# Tuning a nanobody against an archaeal ACT domain

The starting design is a nanobody that lays its CDR3 along the edge of a target strand and rests CDR1 and CDR2 against a neighboring helix. The target is an ACT domain-containing protein from a Candidatus Bathyarchaeota archaeon. All structures and outcomes here are computed, not measured.

Target: MFILLSSSNGKITIPIRELNIDDGCFLVYKHGKKLMLKRIGDLNDVVVYVRVQVNNVPGIKANVMLKLAEYSELKTAKFEEKGEEIIIHLVVKVIDNNFFRKISDDLRETLHVKKCDISILNHSLD

Starting nanobody: QVQLQESGGGLVQAGGSLRLSCAASGNIDSIIYTGWYRQAPGKERELVASIIIGGSANYADSVKGRFTISRDNAKNTVYLQMNSLKPEDTAVYYCAALTLKSKYFTLSDPSSWDYWGQGTQVTVSS

In silico complex, binder last:
């Protein structure tokens, strides 16, 4: 089945039910010249963007991912290396009620972590 | 280089159980995730289960409660215990490993995984 869509005011509307795709939350990102949509959970899931600035030392990426994995399910990661530092970008689904209470302190107490920022990804409705 | 070898596939009646094994060799210290994908005839590969080094596991909704992924560090082997098997679980099951070679990955995207096994057939008869 093919559907032709037109943009309006910089947006497109995708009739996912006509494509036999269930309702849910979708991560949208650009990959090269392609726009990618990936269903990553249900509408009630809490999806969080975590940005961690770290020293570029062996094992730091894995250590940060392990800390998050205690309270959340990793969906995607991106690493920006800036000389002696790395900016780690993570999108996670929260799976433990203690995530917001603990994760900021757990990350900031981790050796070689310089800064962390945590923000809930709001659902874009309409 | 990492080599992955699956075993444990076969024919089983609906309601039965199988345990798949994925033995890793080579530069195994570089592995951060091990996952099981499956591909049914005429379908795309789908992530069934994944485990991060250190032990957190995640599952596709279609197998939650029935499948368990686990790791034996002494044997460098990851297992997929499959219980309450259904005909819909019939597929070739692939073991995959993710290292941090790439600056970007999405766990549910097959192209994000760096190493793959040859696959093992699981057939569930009604």
């Amino acid at each position: 089945m093919f559907i032709l869509l037109s943009s309006s005011n910089g947006k497109i509307t995708i009739p996912i039910r006509e494509l036999n795709i269930d309702d849910g939350c979708f991560l949208v990102y650009k990959h090269g010249k392609k726009l990618m949509l990936k269903r990553i959970g249900d509408l009630n899931d809490v999806v969080v963007y975590v940005r961690v600035q770290v020293n570029n030392v062996p094992g730091i990426k894995a250590n940060v991912m392990l800390k998050l994995a205690e309270y959340s399910e990793l969906k995607t990661a991106k690493f920006e290396e800036k000389g002696e530092e790395i900016i780690i970008h993570l999108v996670v689904k929260v799976i433990d009620n203690n995530f917001f209470r603990k994760i900021s302190d757990d990350l900031r107490e981790t050796l070689h972590v310089k800064k962390c920022d945590i923000s809930i990804l709001n659902h874009s409705l309409d | 280089q990492v080599q992955l070898q699956e075993s444990g596939g076969g024919l089983v009646q609906a309601g039965g159980s199988l345990r798949l094994s994925c033995a890793a060799s080579g530069n195994i210290d570089s592995i951060i995730y091990t996952g099981w994908y499956r591909q049914a005839p005429g379908k795309e590969r789908e992530l069934v289960a994944s485990i991060i080094i250190g032990g957190s596991a995640n599952y596709a909704d279609s197998v939650k409660g029935r499948f368990t992924i686990s790791r034996d560090n002494a044997k460098n082997t990851v297992y997929l215990q499959m219980n309450s098997l259904k005909p819909e679980d019939t597929a070739v099951y692939y073991c995959a490993a993710l290292t941090l070679k790439s600056k970007y990955f999405t766990l549910s995207d097959p192209s994000s995984w760096d190493y793959w096994g040859q696959g093992t057939q699981v057939t569930v008869s009604s």

Numbering runs sequentially along each chain, not by an antibody scheme. Binder residues 103 to 107 pair through their backbone with target Lys75, Ala77 and Phe79, while binder Ile32, Tyr33 and Ile52 gather around target Met65. This design is the first running best.

## Design 1

Problem: Binder Ile32 touches target Ala62 and Met65, and binder Tyr104 lies against target Tyr29 and Lys78. If I32M+Y104R were the only difference from the running best, would predicted binding stay the same?

Solution: No, it would fall sharply. No reliable pose emerges, so contacts cannot explain the loss, though arginine may be repelled by target Lys78.

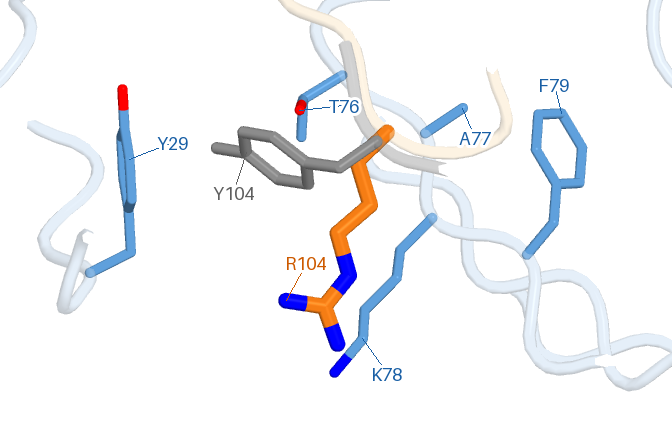
Y104R overlaid on the earlier pose near target Tyr29 and Lys78, with the old side chain gray, the new one orange and target residues blue. The close-ups each come from a single predicted structure, whose polar contacts are dashed; the text follows the consensus of the predictions, so the two can differ.

## Design 2

Problem: Binder Ile52 contacts target Met65, Leu66 and Ala69, and binder Ser56 hydrogen-bonds to that alanine's backbone. Does I52F+S56A damage the modelled interface?

Solution: No, predicted binding benefits, and this becomes the running best. Phe52 meets the same residues, while Ala56 gives up the hydrogen bond. A broader ring may cover this nonpolar helix face better, though neither change is tested alone.

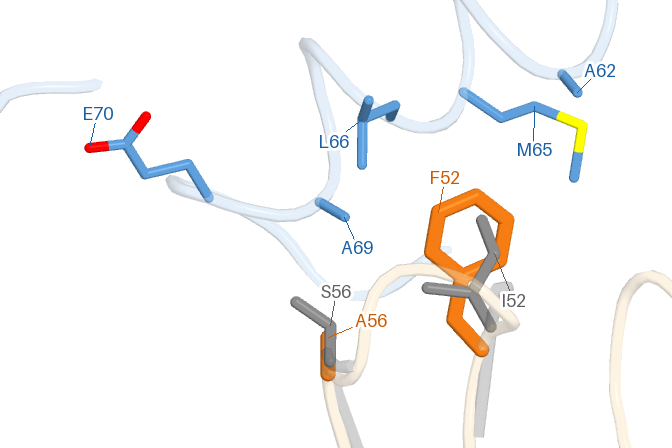
I52F+S56A beside target Met65, Leu66 and Ala69.

## Design 3

Problem: Binder Asn58 hydrogen-bonds to target Glu73, and binder Lys103 pairs backbones with target Phe79. Can N58Q+K103N be made without losing predicted binding?

Solution: Yes, binding is expected to improve, and both changes carry forward. Gln58 still touches target Glu73 but now bonds to the backbone of target Leu74, presumably through its longer reach. Asn103 keeps the pairing and adds packing against target Phe79.

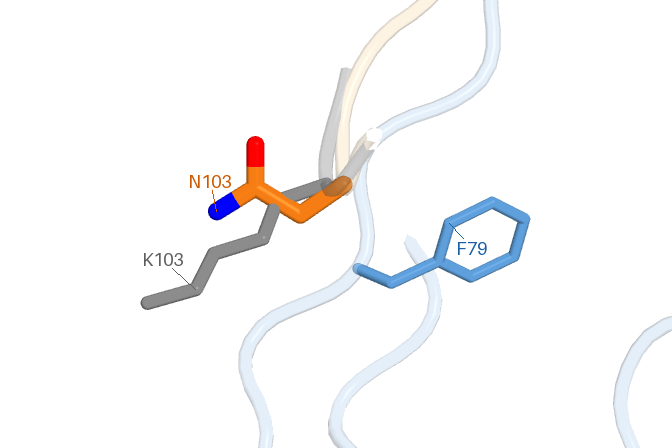
K103N beside target Phe79.

## Design 4

Problem: Binder Ile32 now only grazes target Met65, and binder Phe105 sits against target Leu74, Ala77 and Phe79. True or false: I32L+F105W weakens predicted binding.

Solution: True, it is modelled as weaker. Both new side chains reach target Met65, but Trp105 leaves target Phe79, and binder Tyr33 and Leu107 lose target Leu74. Neighbors may be paying for the rearrangement.

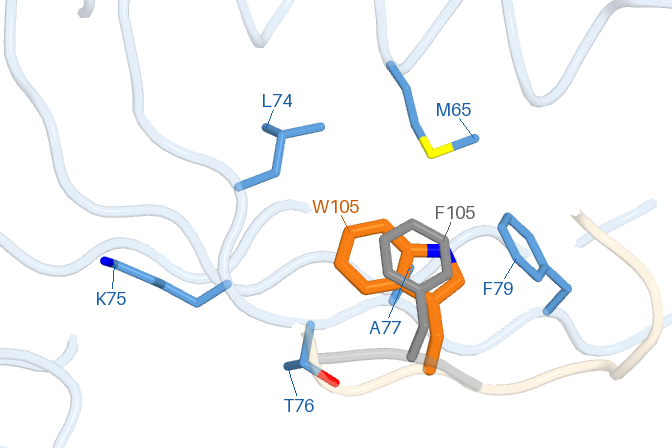
F105W among target Met65, Leu74, Ala77 and Phe79.

## Design 5

Problem: Binder Asn103 rests on target Phe79, and binder Asp109 forms a salt bridge with target Lys38. Estimate whether N103L+D109L improves, impairs or maintains binding.

Solution: It is predicted to impair it. Leu103 shifts its packing to target Glu81, and Leu109 touches target Tyr29 and Lys38. Nonpolar groups against charged ones probably make a poor trade for a salt bridge.

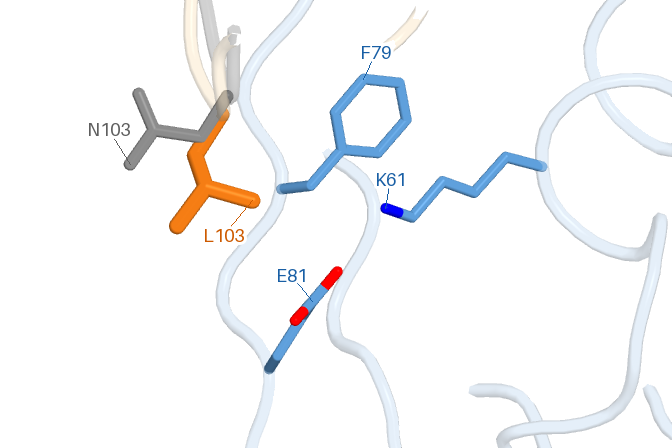
N103L near target Phe79 and Glu81.

## Design 6

Problem: Binder Phe52 covers target Met65, Leu66 and Ala69, and binder Asn103 meets target Phe79. Is F52Y+N103Y predicted to improve on the running best?

Solution: No, it is a large step backward, with no trustworthy pose. A hydroxyl may sit badly on the nonpolar helix face, but either tyrosine could be responsible.

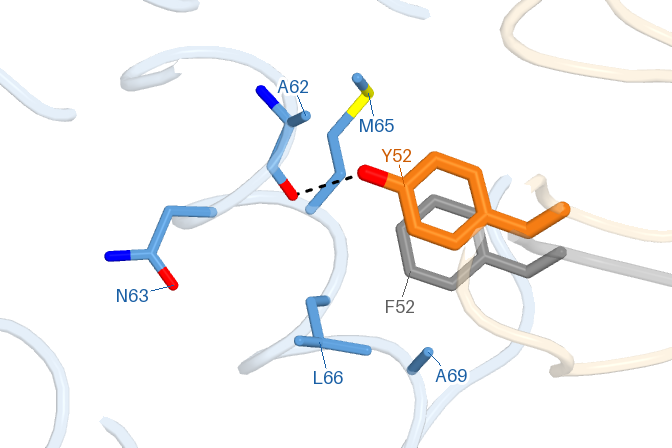
F52Y beside target Met65, Leu66 and Ala69.

## Design 7

Problem: Binder Tyr104 touches target Tyr29, Thr76 and Lys78, and binder Phe105 touches target Leu74, Ala77 and Phe79. Would predicted binding stay the same with Y104I+F105G?

Solution: No, it would drop steeply, and the binder's placement becomes uncertain. Removing both rings probably strips away much of CDR3's packing, and glycine may loosen the paired strand.

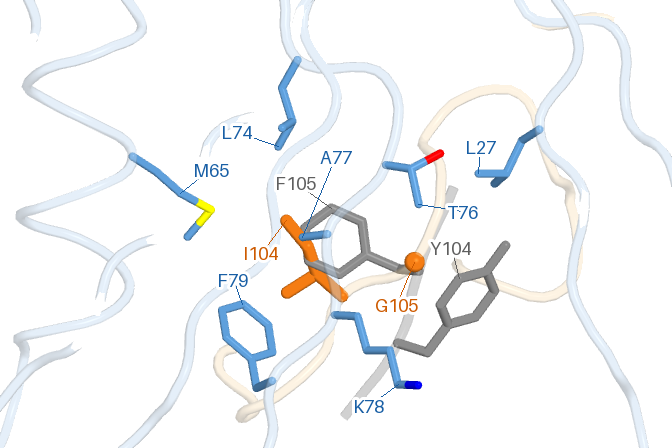
Y104I+F105G overlaid on the earlier pose near target Leu74, Ala77, Lys78 and Phe79.

## Design 8

Problem: Binder Asn103 lies on target Phe79, and binder Tyr104 on target Tyr29, Thr76 and Lys78. Does N103K+Y104F harm the modelled interface?

Solution: Yes, predicted binding suffers. Phe104 keeps the same partners, and Lys103 trades packing on target Phe79 for a salt bridge to target Glu81. These contacts do not clearly explain the decline.

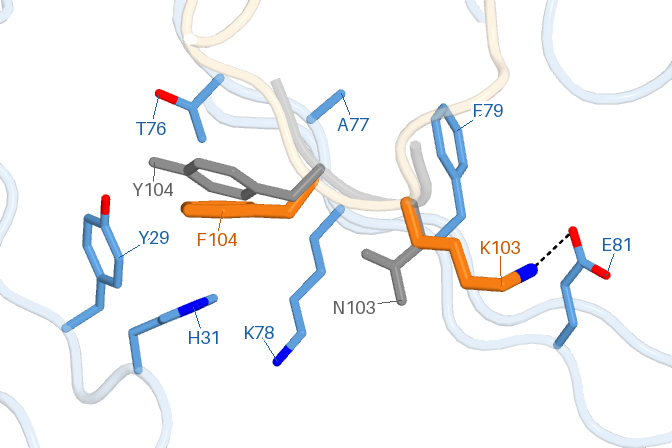
N103K+Y104F near target Tyr29, Lys78, Phe79 and Glu81.

## Design 9

Problem: Binder Gly54 and Ala56 skim target Leu66 and Ala69 respectively, while binder Phe105 contacts target Leu74, Ala77 and Phe79. Can G54F+A56N+F105W be made without losing predicted binding?

Solution: No, binding is expected to drop greatly. Phe54 meets target Leu66 and Asn56 bonds to the backbone of target Ala69, but binder residues 33, 105 and 107 all lose target Leu74. The added bulk may unseat the loops.

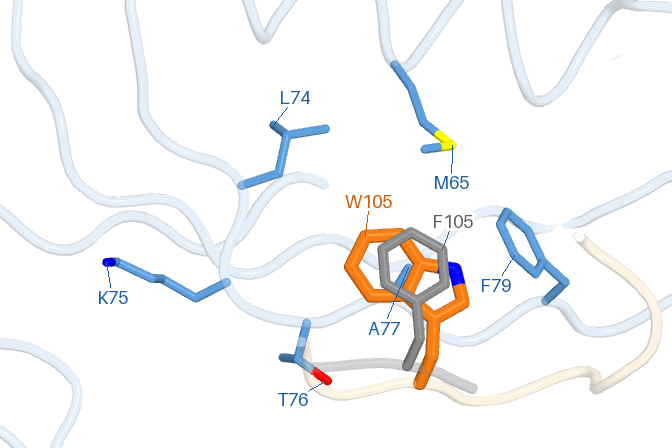
F105W near target Met65, Leu74, Thr76 and Ala77.

## Design 10

Problem: Binder Phe52 spans target Met65, Leu66 and Ala69, and binder Asn103 contacts target Phe79. True or false: F52V+N103D weakens predicted binding.

Solution: True, the model finds it weaker. Val52 reaches only target Leu66, and Asp103 keeps only the backbone pairing. Reduced packing at both sites is a plausible cause.

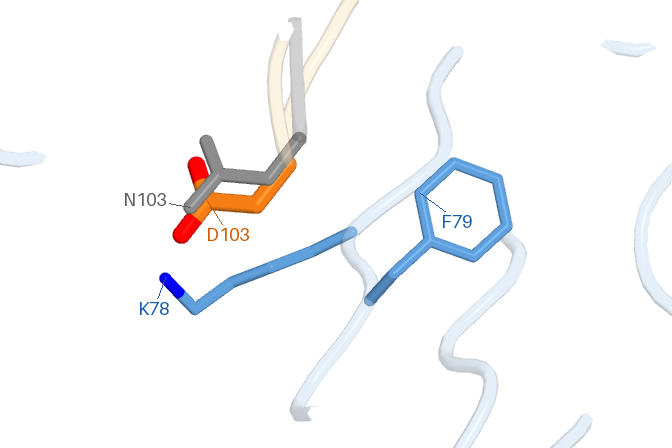
N103D beside target Lys78 and Phe79.

## Design 11

Problem: Binder Asn103 touches target Phe79, and binder Tyr104 touches target Tyr29, Thr76 and Lys78. Estimate whether N103L+Y104H improves, impairs or maintains binding.

Solution: Predicted binding is badly impaired. Leu103 again turns to target Glu81, while His104 keeps its partners and hydrogen-bonds to target Thr76. The smaller, more polar ring may pack less well, but the contacts hardly account for so large a loss.

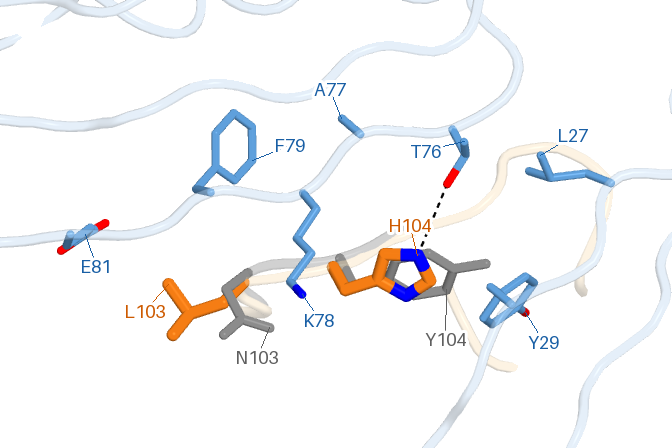
N103L+Y104H near target Tyr29, Thr76, Lys78 and Glu81.

## Design 12

Problem: Binder Tyr33 touches target Leu74, binder Asn103 touches target Phe79, and binder Thr106 contacts target Lys38 and bonds to target Thr76. Is Y33F+N103K+T106I a predicted improvement on the running best?

Solution: No, it is roughly equal and is not kept. Phe33 retains its contact, Lys103 keeps only the backbone pairing, and Ile106 finds target Leu27 and Tyr29. New nonpolar packing may offset contacts lost by binder Tyr104 and Phe105.

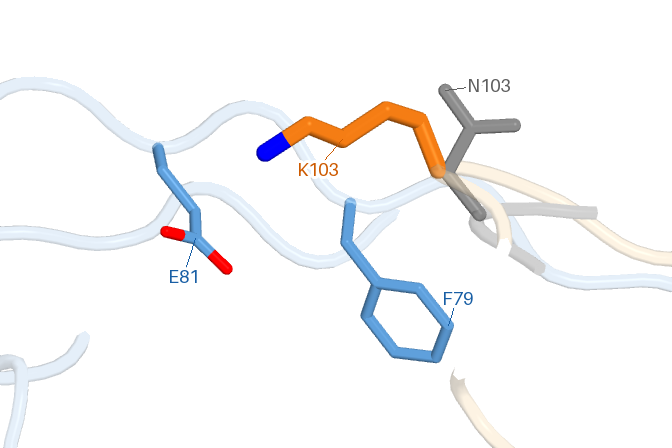
N103K near target Phe79 and Glu81.

## Design 13

Problem: Binder Asn103 rests against target Phe79, and binder Asp109 pairs with target Lys38. Would N103Y+D109W leave predicted binding unchanged?

Solution: No, it would decrease markedly. Tyr103 retains just the backbone bond, and Trp109 leans on target Lys38. The rings apparently fail to repay the lost packing and salt bridge.

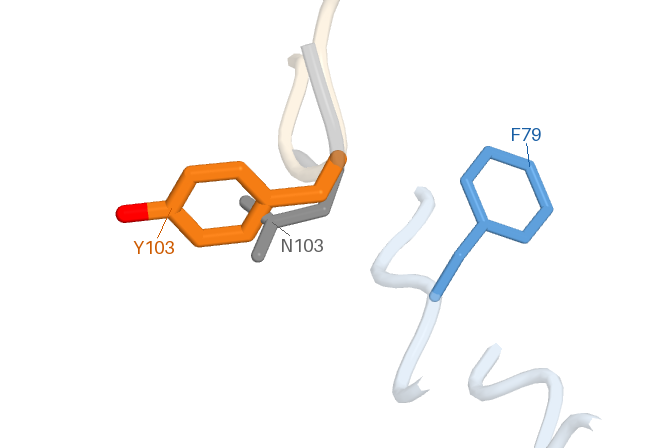
N103Y beside target Phe79.

## Design 14

Problem: Binder Phe52 covers target Met65, Leu66 and Ala69, while binder Asn103 and Phe105 both touch target Phe79. Does F52A+N103R+F105M damage the modelled interface?

Solution: Yes, predicted binding suffers severely. Ala52 only brushes target Leu66, Arg103 keeps just its backbone bond, and Met105 gains target Met65 but loses target Leu74. Uncovering the helix probably contributes.

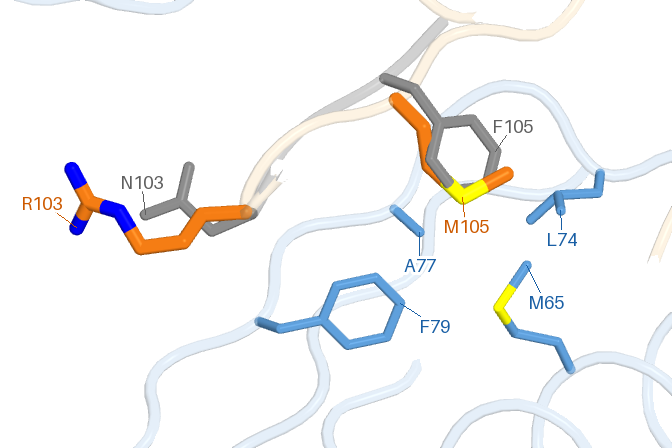
N103R+F105M near target Met65, Leu74, Ala77 and Phe79.

## Design 15

Problem: Binder Phe52 lies on the target helix, and binder Phe105 on target Leu74, Ala77 and Phe79. Can F52D+F105N be made without losing predicted binding?

Solution: No, a steep drop is expected, and no dependable pose is found. Burying charged or polar groups against these nonpolar surfaces is probably costly.

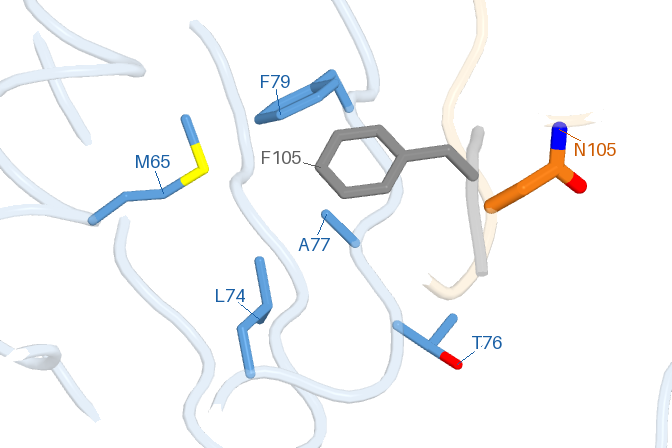
F105N overlaid on the earlier pose near target Leu74, Ala77 and Phe79.

## Design 16

Problem: Binder Tyr33 touches target Leu74, binder Gln58 bonds to that residue's backbone, and binder Ser108 grazes target Lys38. True or false: Y33W+Q58I+S108I weakens predicted binding.

Solution: True, it is computed to be weaker. Trp33 and Ile58 both contact target Leu74, and Ile108 merely skims target Arg39 and Ile40. Isoleucine cannot supply glutamine's hydrogen bond, which may explain part of the loss.

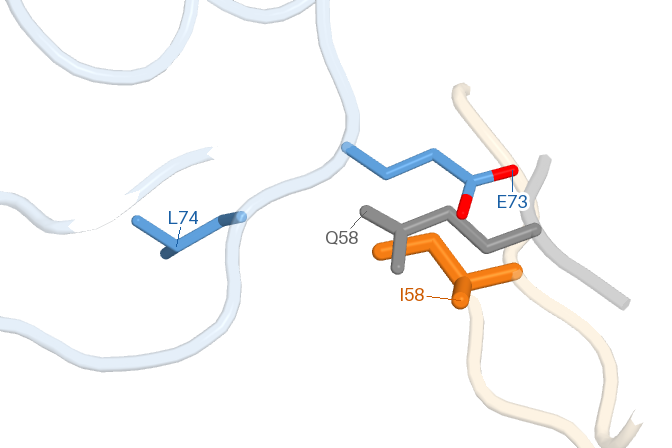
Q58I beside target Glu73 and Leu74.

## Design 17

Problem: Binder Ala57 has no steady contact, binder Phe105 meets target Leu74, Ala77 and Phe79, and binder Thr106 meets target Lys38 and Thr76. Estimate whether A57T+F105W+T106I improves, impairs or maintains binding.

Solution: It is predicted to improve it, and all three changes are kept. Trp105 spans target Met65 and Leu74 through Ala77, Ile106 lies on target Tyr29 and Thr76, and Thr57 grazes target Glu73. Binder Gln58 also bonds to target Lys75. F105W and T106I each appeared earlier without a gain, so the benefit may depend on the combination.

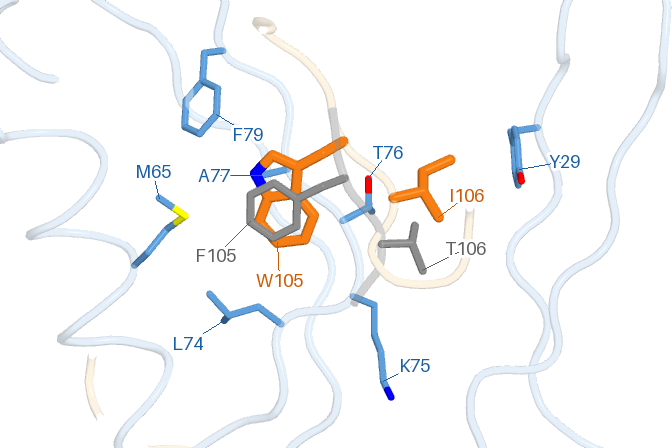
F105W+T106I among target Tyr29, Met65, Leu74, Thr76 and Ala77.

## What the target wants

Design 17 is the overall best, carrying I52F+S56A+A57T+N58Q+K103N+F105W+T106I. Its interface is modelled with confidence, and its predicted binding far exceeds that of the start.

Final nanobody: QVQLQESGGGLVQAGGSLRLSCAASGNIDSIIYTGWYRQAPGKERELVASIFIGGATQYADSVKGRFTISRDNAKNTVYLQMNSLKPEDTAVYYCAALTLKSNYWILSDPSSWDYWGQGTQVTVSS

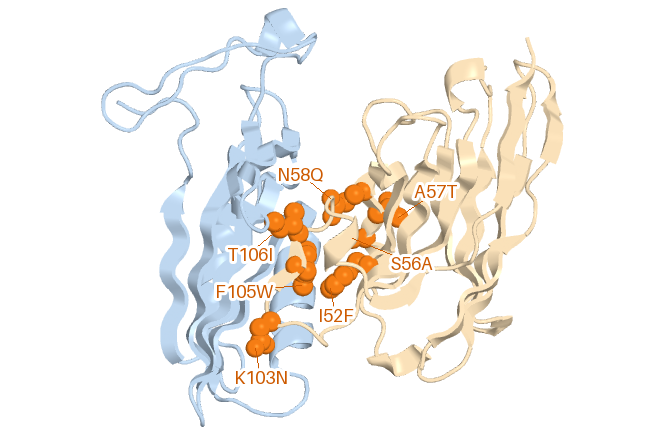
The final complex, with the target pale blue, the binder pale orange and side chains that differ from the start shown as orange spheres.

The predictions favor a binder that pairs CDR3's backbone with the target strand from Lys75 to Phe79 and covers the nonpolar surface beside it. On the binder, that means phenylalanine at 52 for the helix, a large aromatic at 105 near target Leu74 and Ala77, and tyrosine at 104 against target Lys78. Tryptophan at 105 comes out ahead only alongside Thr57 and Ile106.

Around this core, the predictions favor binder Gln58 for hydrogen bonds, compact Asn103 against target Phe79, and Asp109 near target Tyr29 and Lys38. They argue against small or polar replacements at 52 and 105, leucine or tyrosine at 103, and nonpolar residues at 58 or 109. Because changes always came in groups, these preferences for single positions remain inferences.